# Editing a minibinder against a META domain protein from Ponticoccus

The surface covered by this binder was an exposed strand edge on a META domain-containing protein from Ponticoccus, together with a small hydrophobic patch, part of a helix and a rim of charged residues. The binder was a 92-residue minibinder. All of the complexes were modelled, and every outcome is a prediction drawn from them rather than a measurement.

Target sequence: MRYLVLVAGLAVAGCGAQPETIPGLWQIETLDGEAFAARATVDLSEPGRISGKAPCNGYFGSREGTLPALDLGPIASTQMACPDLSDEGRFFERLEAMTSAVEEGGKLVLSDGAGGGMVFVPAPAE

Starting binder sequence: QKKRYLVEVLRLRPRKKNPVKLQIAAPPADPDDDDEDAELWVLIDGKNGRPDRLIKGTPVPNPSDPNAPRFDFELDHDEVDGGMIRVYRIDN

In the starting model, R11 and R13 on the binder's first strand made backbone hydrogen bonds with target S77 and I75. Binder L10, L12, V20 and I24 covered the patch formed by target F60, P74 and A76. Around it, basic binder residues paired with target E46, E64, D71 and E96.

## Step 1: R15->K

Binder loop residue R15 hydrogen-bonded to the backbone of target L72 and E96 and lay against G73 and P74. Lysine was predicted to be helpful, and the edit was carried forward.

K15 kept only the bond to L72 and the contact with P74, so the contacts did not explain the gain.

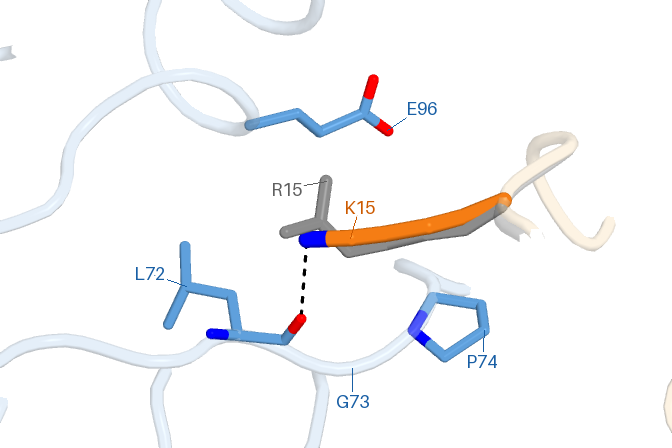
R15->K, with the old side chain in gray, the new one in orange, and target L72, G73, P74 and E96 in blue. In every panel, a dashed line is a polar contact in that particular model; only those that persist from model to model count as bonds in the text.

## Step 2: E8->R, L10->I, M84->Q

On the binder's first strand, E8 grazed target T78 and L10 rested on F60, while loop residue M84 lay against target Q79. The edits brought a large predicted loss against the best design so far and were discarded.

The variant could not be placed reliably on the target. Isoleucine branches closer to the backbone than leucine and may have fitted F60 poorly, but the charge reversal or the loss of methionine could also have mattered.

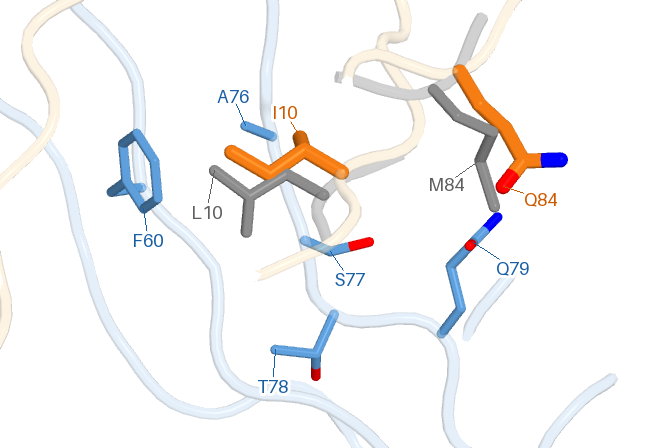
L10->I and M84->Q beside target F60, A76, T78 and Q79.

## Step 3: R13->F

Binder R13 paired with the backbone of target I75, touched I75, F92 and E96, and formed a salt bridge with E96. The calculation strongly disfavored phenylalanine, so arginine stayed.

F13 preserved the backbone bond and the contacts with I75 and F92, but lost E96, which binder K15 now reached. Binder L12 also left target P74. A flexible, positively charged side chain probably suited this partly acidic site better than a rigid ring.

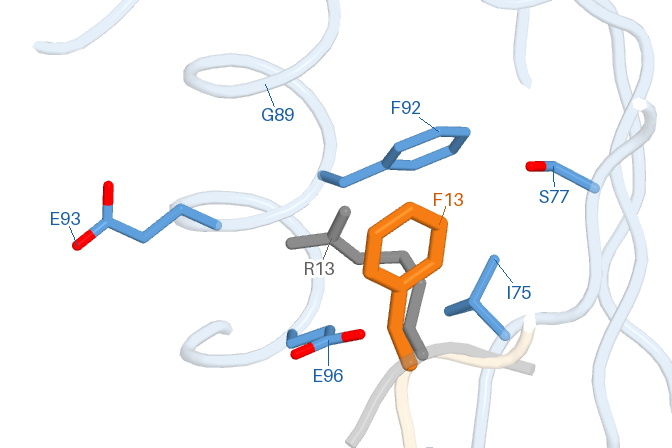
R13->F near target I75, F92, E93 and E96.

## Step 4: L10->T, R11->Y, L22->K

Binder L10 and second-strand L22 both touched target F60, while R11 paired with the backbone of S77 and leaned on Q79. Predicted affinity decreased sharply, and none of the edits was kept.

No dependable binding arrangement emerged. Replacing two leucines with polar or charged residues plausibly stripped F60 of its hydrophobic cover, although the tyrosine's effect could not be separated.

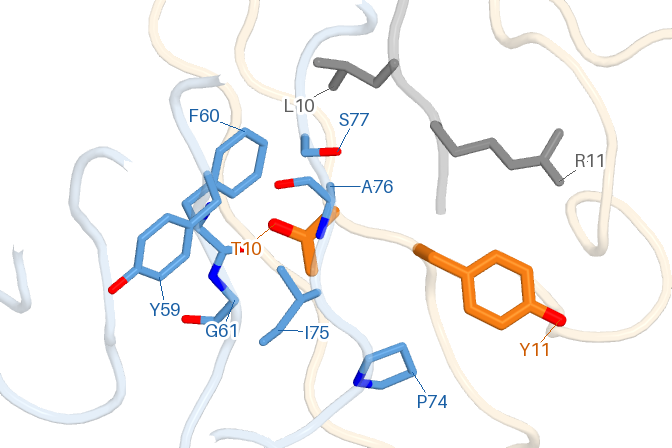
R11->Y and L10->T laid onto the earlier design's pose, with target F60, P74, A76 and S77.

## Step 5: L12->R

First-strand binder residue L12 sat against target P74 and A76. With arginine there, the design was far inferior by the score and was set aside.

The model gave no trustworthy placement. A likely reason is that burying a charge against proline and alanine costs it water without supplying a partner.

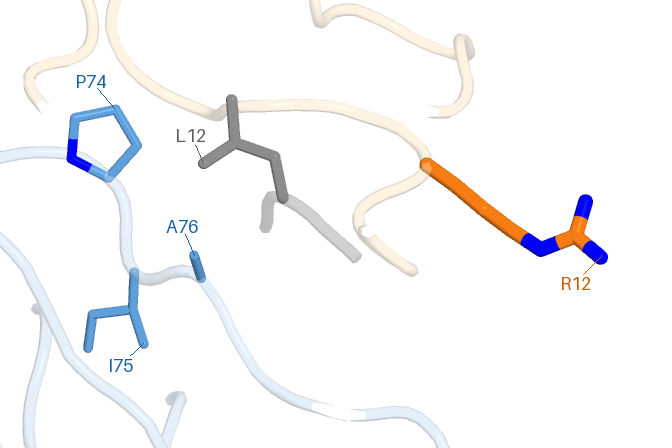
L12->R overlaid on the earlier design's pose, beside target P74, I75 and A76.

## Step 6: V9->N, K21->N, R70->Y

Three binder strands were edited. V9 brushed target S77, T78 and Q79, K21 formed a salt bridge with E64, and R70 bridged to E46 while lying against the like-charged R49. The combination was predicted to be harmful and was dropped.

N9 remained peripheral, N21 only skimmed target S62 and P74, and Y70 hydrogen-bonded to E46 while still touching R49. Binder K15 traded its contacts with L72 and P74 for G73. Losing the salt bridges may have outweighed any relief of repulsion near R49.

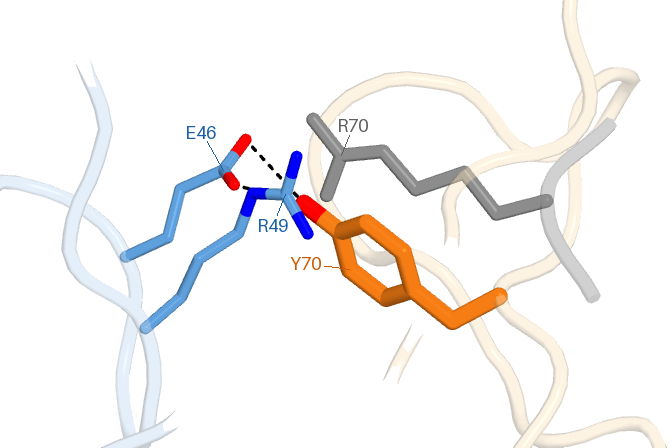
R70->Y with target E46 and R49.

## Step 7: L12->Q, V20->F, R70->Q

Binder L12 covered target P74 and A76, second-strand V20 also met P74, and R70 contacted E46 and R49. The result was a large predicted loss, leaving the best design so far unchanged.

The complex was too uncertain for contacts to be read. Added polarity over the patch, crowding at P74 and removal of the charge facing E46 were all possible causes.

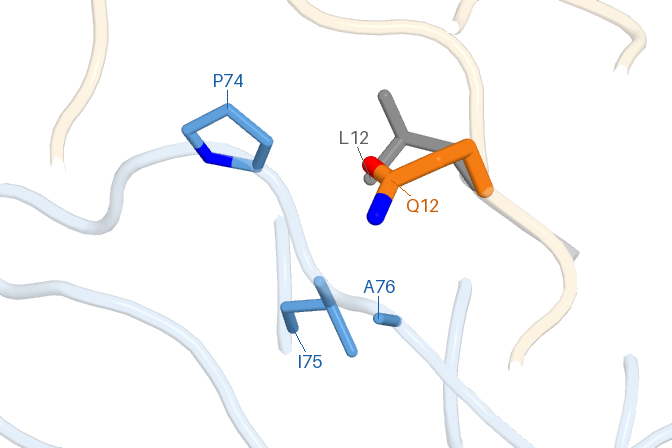
L12->Q next to target P74, I75 and A76.

## Step 8: L10->I, L12->I, V20->L

Binder L10 touched target F60, L12 touched P74 and A76, and V20 touched P74. These exchanges among aliphatic residues were strongly disfavored by the calculation and were not retained.

The binder's position was again unresolved. Since all three side chains stayed hydrophobic, the result suggested that shape mattered too, without showing which edit was responsible.

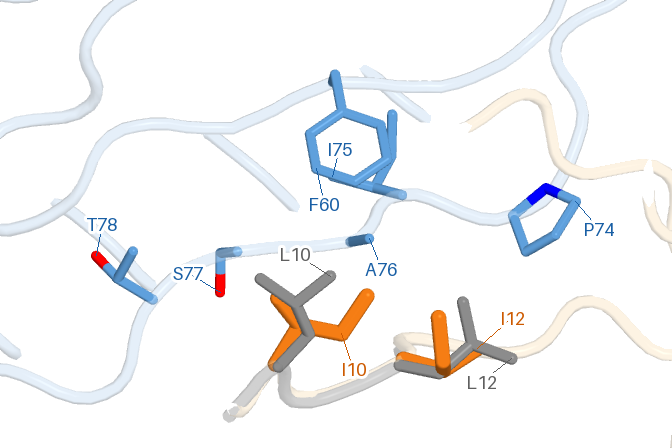
L10->I and L12->I with target F60, P74, A76 and T78.

## Step 9: L10->T, R11->P, L12->F

These consecutive binder residues met target F60 (L10), S77 and Q79 (R11), and P74 and A76 (L12). Changing them was predicted to be very harmful, and the variant was discarded.

No reliable complex was obtained. Proline lacks a backbone amide hydrogen and fits strands poorly, so it may have disrupted pairing with S77. Either neighbouring edit could also have disturbed the hydrophobic packing.

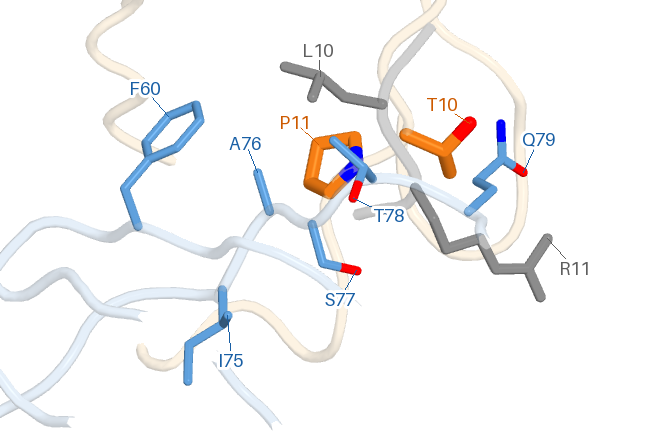
L10->T and R11->P placed on the earlier design's pose, near target F60, A76, S77 and Q79.

## Step 10: K15->R, S64->K, H77->F

All three positions lay in binder loops. K15 bonded to the backbone of target L72 and touched P74, S64 grazed E46, and H77 had no consistent target contact. Predicted affinity increased, making this the best design so far.

K64 formed a salt bridge with target D43, hydrogen-bonded to S45 and lay against E46. R15 regained E96, while F77 still lacked a steady partner. Binder V9 and K17 added hydrogen bonds to target Q79 and L72, respectively. K64 was a plausible source of the gain, since lysine had outscored arginine at position 15 in step 1, but it was never tested alone.

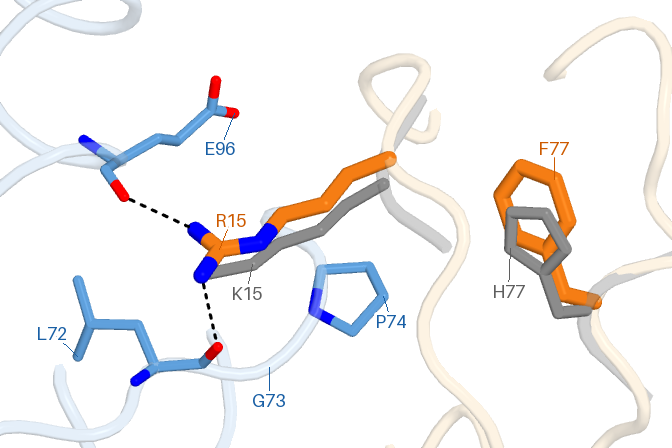
K15->R and H77->F with target L72, G73, P74 and E96.

## Step 11: P14->G

Binder P14, in the loop just after the first strand, made no lasting contact with the target. Glycine was favored by the calculation and was carried forward.

G14 only brushed target E96. Elsewhere, binder L22 reached target A76 and binder F77 settled on P74, while R13 lost its salt bridge and packing with E96 and R15 lost its bond to L72. Glycine's backbone freedom may have let the binder sit better over the patch.

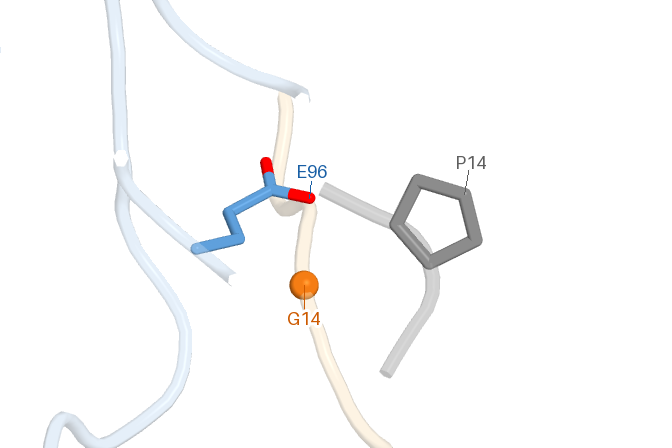
P14->G near target E96, with the old binder laid onto the new pose.

## Step 12: L22->Y

On the binder's second strand, L22 now contacted target F60 and A76. Tyrosine was inferior by the score, so leucine remained.

Y22 kept both contacts, added G61 and P74, and hydrogen-bonded to the P74 backbone, but binder L12 lost its own contact with P74. The larger ring may have displaced its neighbour, a reminder that one residue can gain contacts at the expense of the whole design.

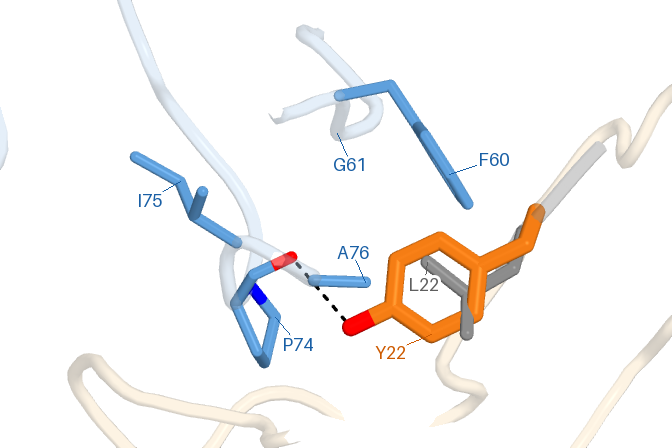
L22->Y among target F60, G61, P74 and A76.

## Step 13: Q23->S

Binder Q23, also on the second strand, hydrogen-bonded through its backbone to target R49. Serine was predicted to be harmless but offered no clear gain, and it was not adopted.

S23 made the same bond, although binder L22 slipped off target A76. The position was probably tolerant because its contact did not involve the side chain.

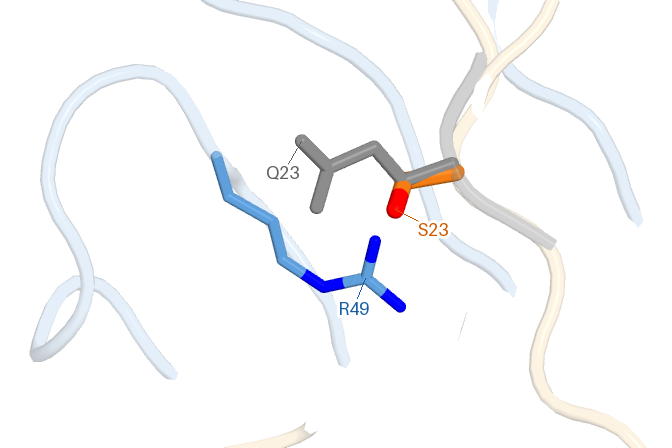
Q23->S beside target R49.

## Step 14: R11->T, L12->V, M84->Y

Binder R11 paired with the backbone of target S77, both R11 and M84 touched Q79, and L12 covered P74 and A76. This variant was superior by the score and became the best design so far.

T11 kept the backbone pairing and added a hydrogen bond to Q79, against which Y84 also rested. V12 retained only A76. Binder R13 recovered its salt bridge with E96 but lost packing with I75, while V9 lost its bond to Q79 and L10 a contact with A76. Threonine and valine both favor strands and may have steadied this one, though no single edit could be credited.

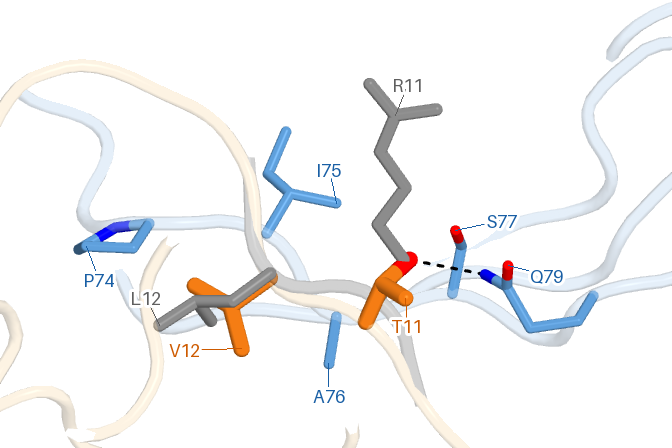
R11->T and L12->V along target P74, A76, S77 and Q79.

## Step 15: E8->T, T11->I, I24->W

Binder E8 lightly touched target T78, T11 bonded to S77 and Q79, and second-strand I24 lay on F60. Predicted affinity decreased greatly, and the edits were dropped.

T8 stayed marginal, and W24 still met F60. I11 kept the backbone pairing but had no hydroxyl to bond with Q79. Binder K21 lost its salt bridge with target E64, while R13 regained packing with I75. The missing polar contacts or tryptophan's bulk might have accounted for the loss.

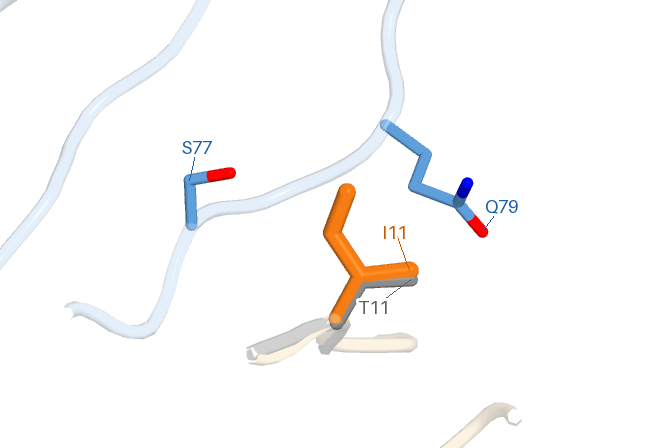
T11->I with target S77 and Q79.

## Step 16: G14->R

Binder loop residue G14 made only glancing contact with target E96. Arginine produced a large predicted loss, so glycine was retained.

R14 formed no salt bridge with E96. Binder R15 engaged target L72, but binder V12 and F77 came away from A76 and P74. Together with step 11, this suggested that glycine's flexibility supported packing elsewhere.

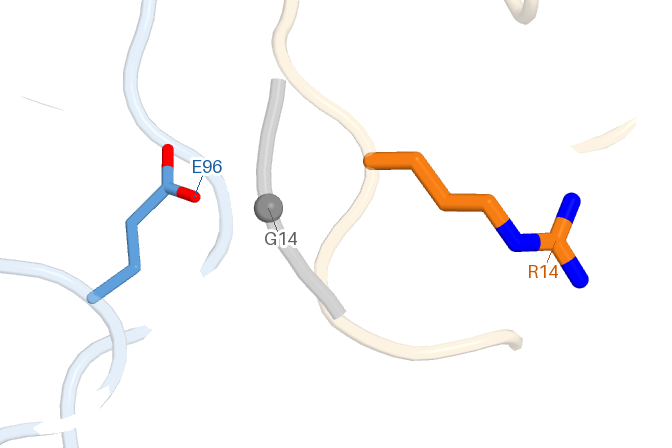
G14->R beside target E96.

## Step 17: V9->Q

First-strand binder residue V9 skimmed target S77, T78 and Q79. Predicted affinity was essentially unchanged with glutamine, and the best design so far kept valine.

Q9 was equally peripheral, which probably explained the tolerance. Binder T11 gained a hydrogen bond to target S77, while V12 lost contact with A76.

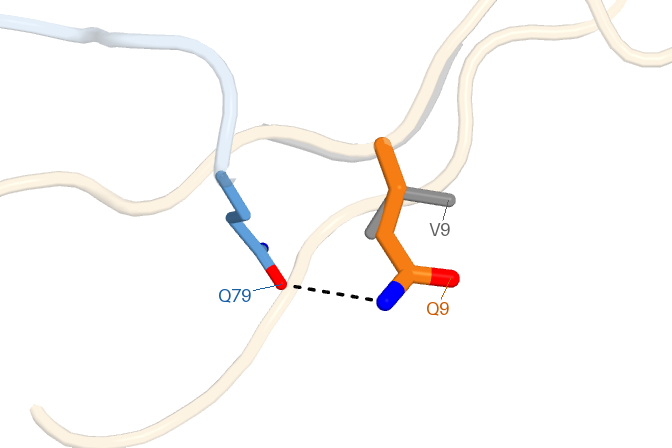
V9->Q near target Q79.

## Step 18: I24->E

Binder I24 rested against target F60. Glutamate was predicted to be very harmful and was not kept.

The model could not settle on a bound arrangement. A carboxylate is costly to bury against a phenyl ring, so the edit probably disrupted the hydrophobic cluster around F60.

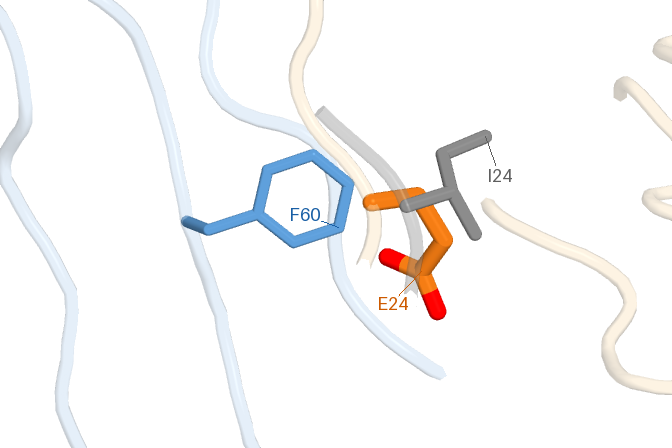
I24->E next to target F60.

## What the predictions favored

The best design overall came from step 14 and was far superior to the start by the score, with a confidently modelled interface. It carried R11->T, L12->V, P14->G, S64->K, H77->F and M84->Y, with position 15 back at arginine.

Final binder sequence: QKKRYLVEVLTVRGRKKNPVKLQIAAPPADPDDDDEDAELWVLIDGKNGRPDRLIKGTPVPNPKDPNAPRFDFELDFDEVDGGYIRVYRIDN

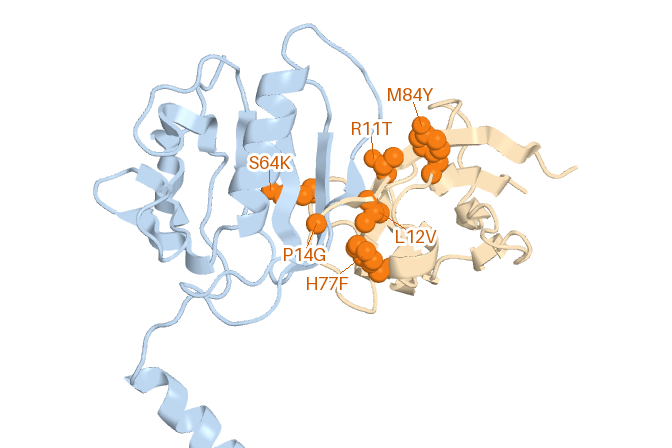
The whole final complex, with the target in pale blue, the binder in pale orange and side chains that differ from the start as orange spheres.

The predictions favored a binder strand paired through positions 11 and 13 with target S77 and I75, next to a closely fitted hydrophobic cluster. Binder L10, L22 and I24 covered target F60, V12 and L22 covered A76, and V20 and F77 covered P74. Glycine was preferred at position 14. A small hydrogen-bonding residue at 11 and tyrosine at 84 met target Q79, though their support came only from a combined edit.

At the rim, the favored design set positive side chains against target acids: R13 with E96, R15 and K17 with D71, K21 with E64, K64 with D43, and R70 with E46. Binder positions 9 and 23 each tolerated a polar replacement.

The calculation argued against charge at binder positions 12 and 24, aromatic rings at 13 and 22, and arginine at 14. Every combination that replaced L10 was also strongly disfavored. Over the patch, the predictions favored aliphatic strand residues of the appropriate shape, and hydrophobicity alone was not enough.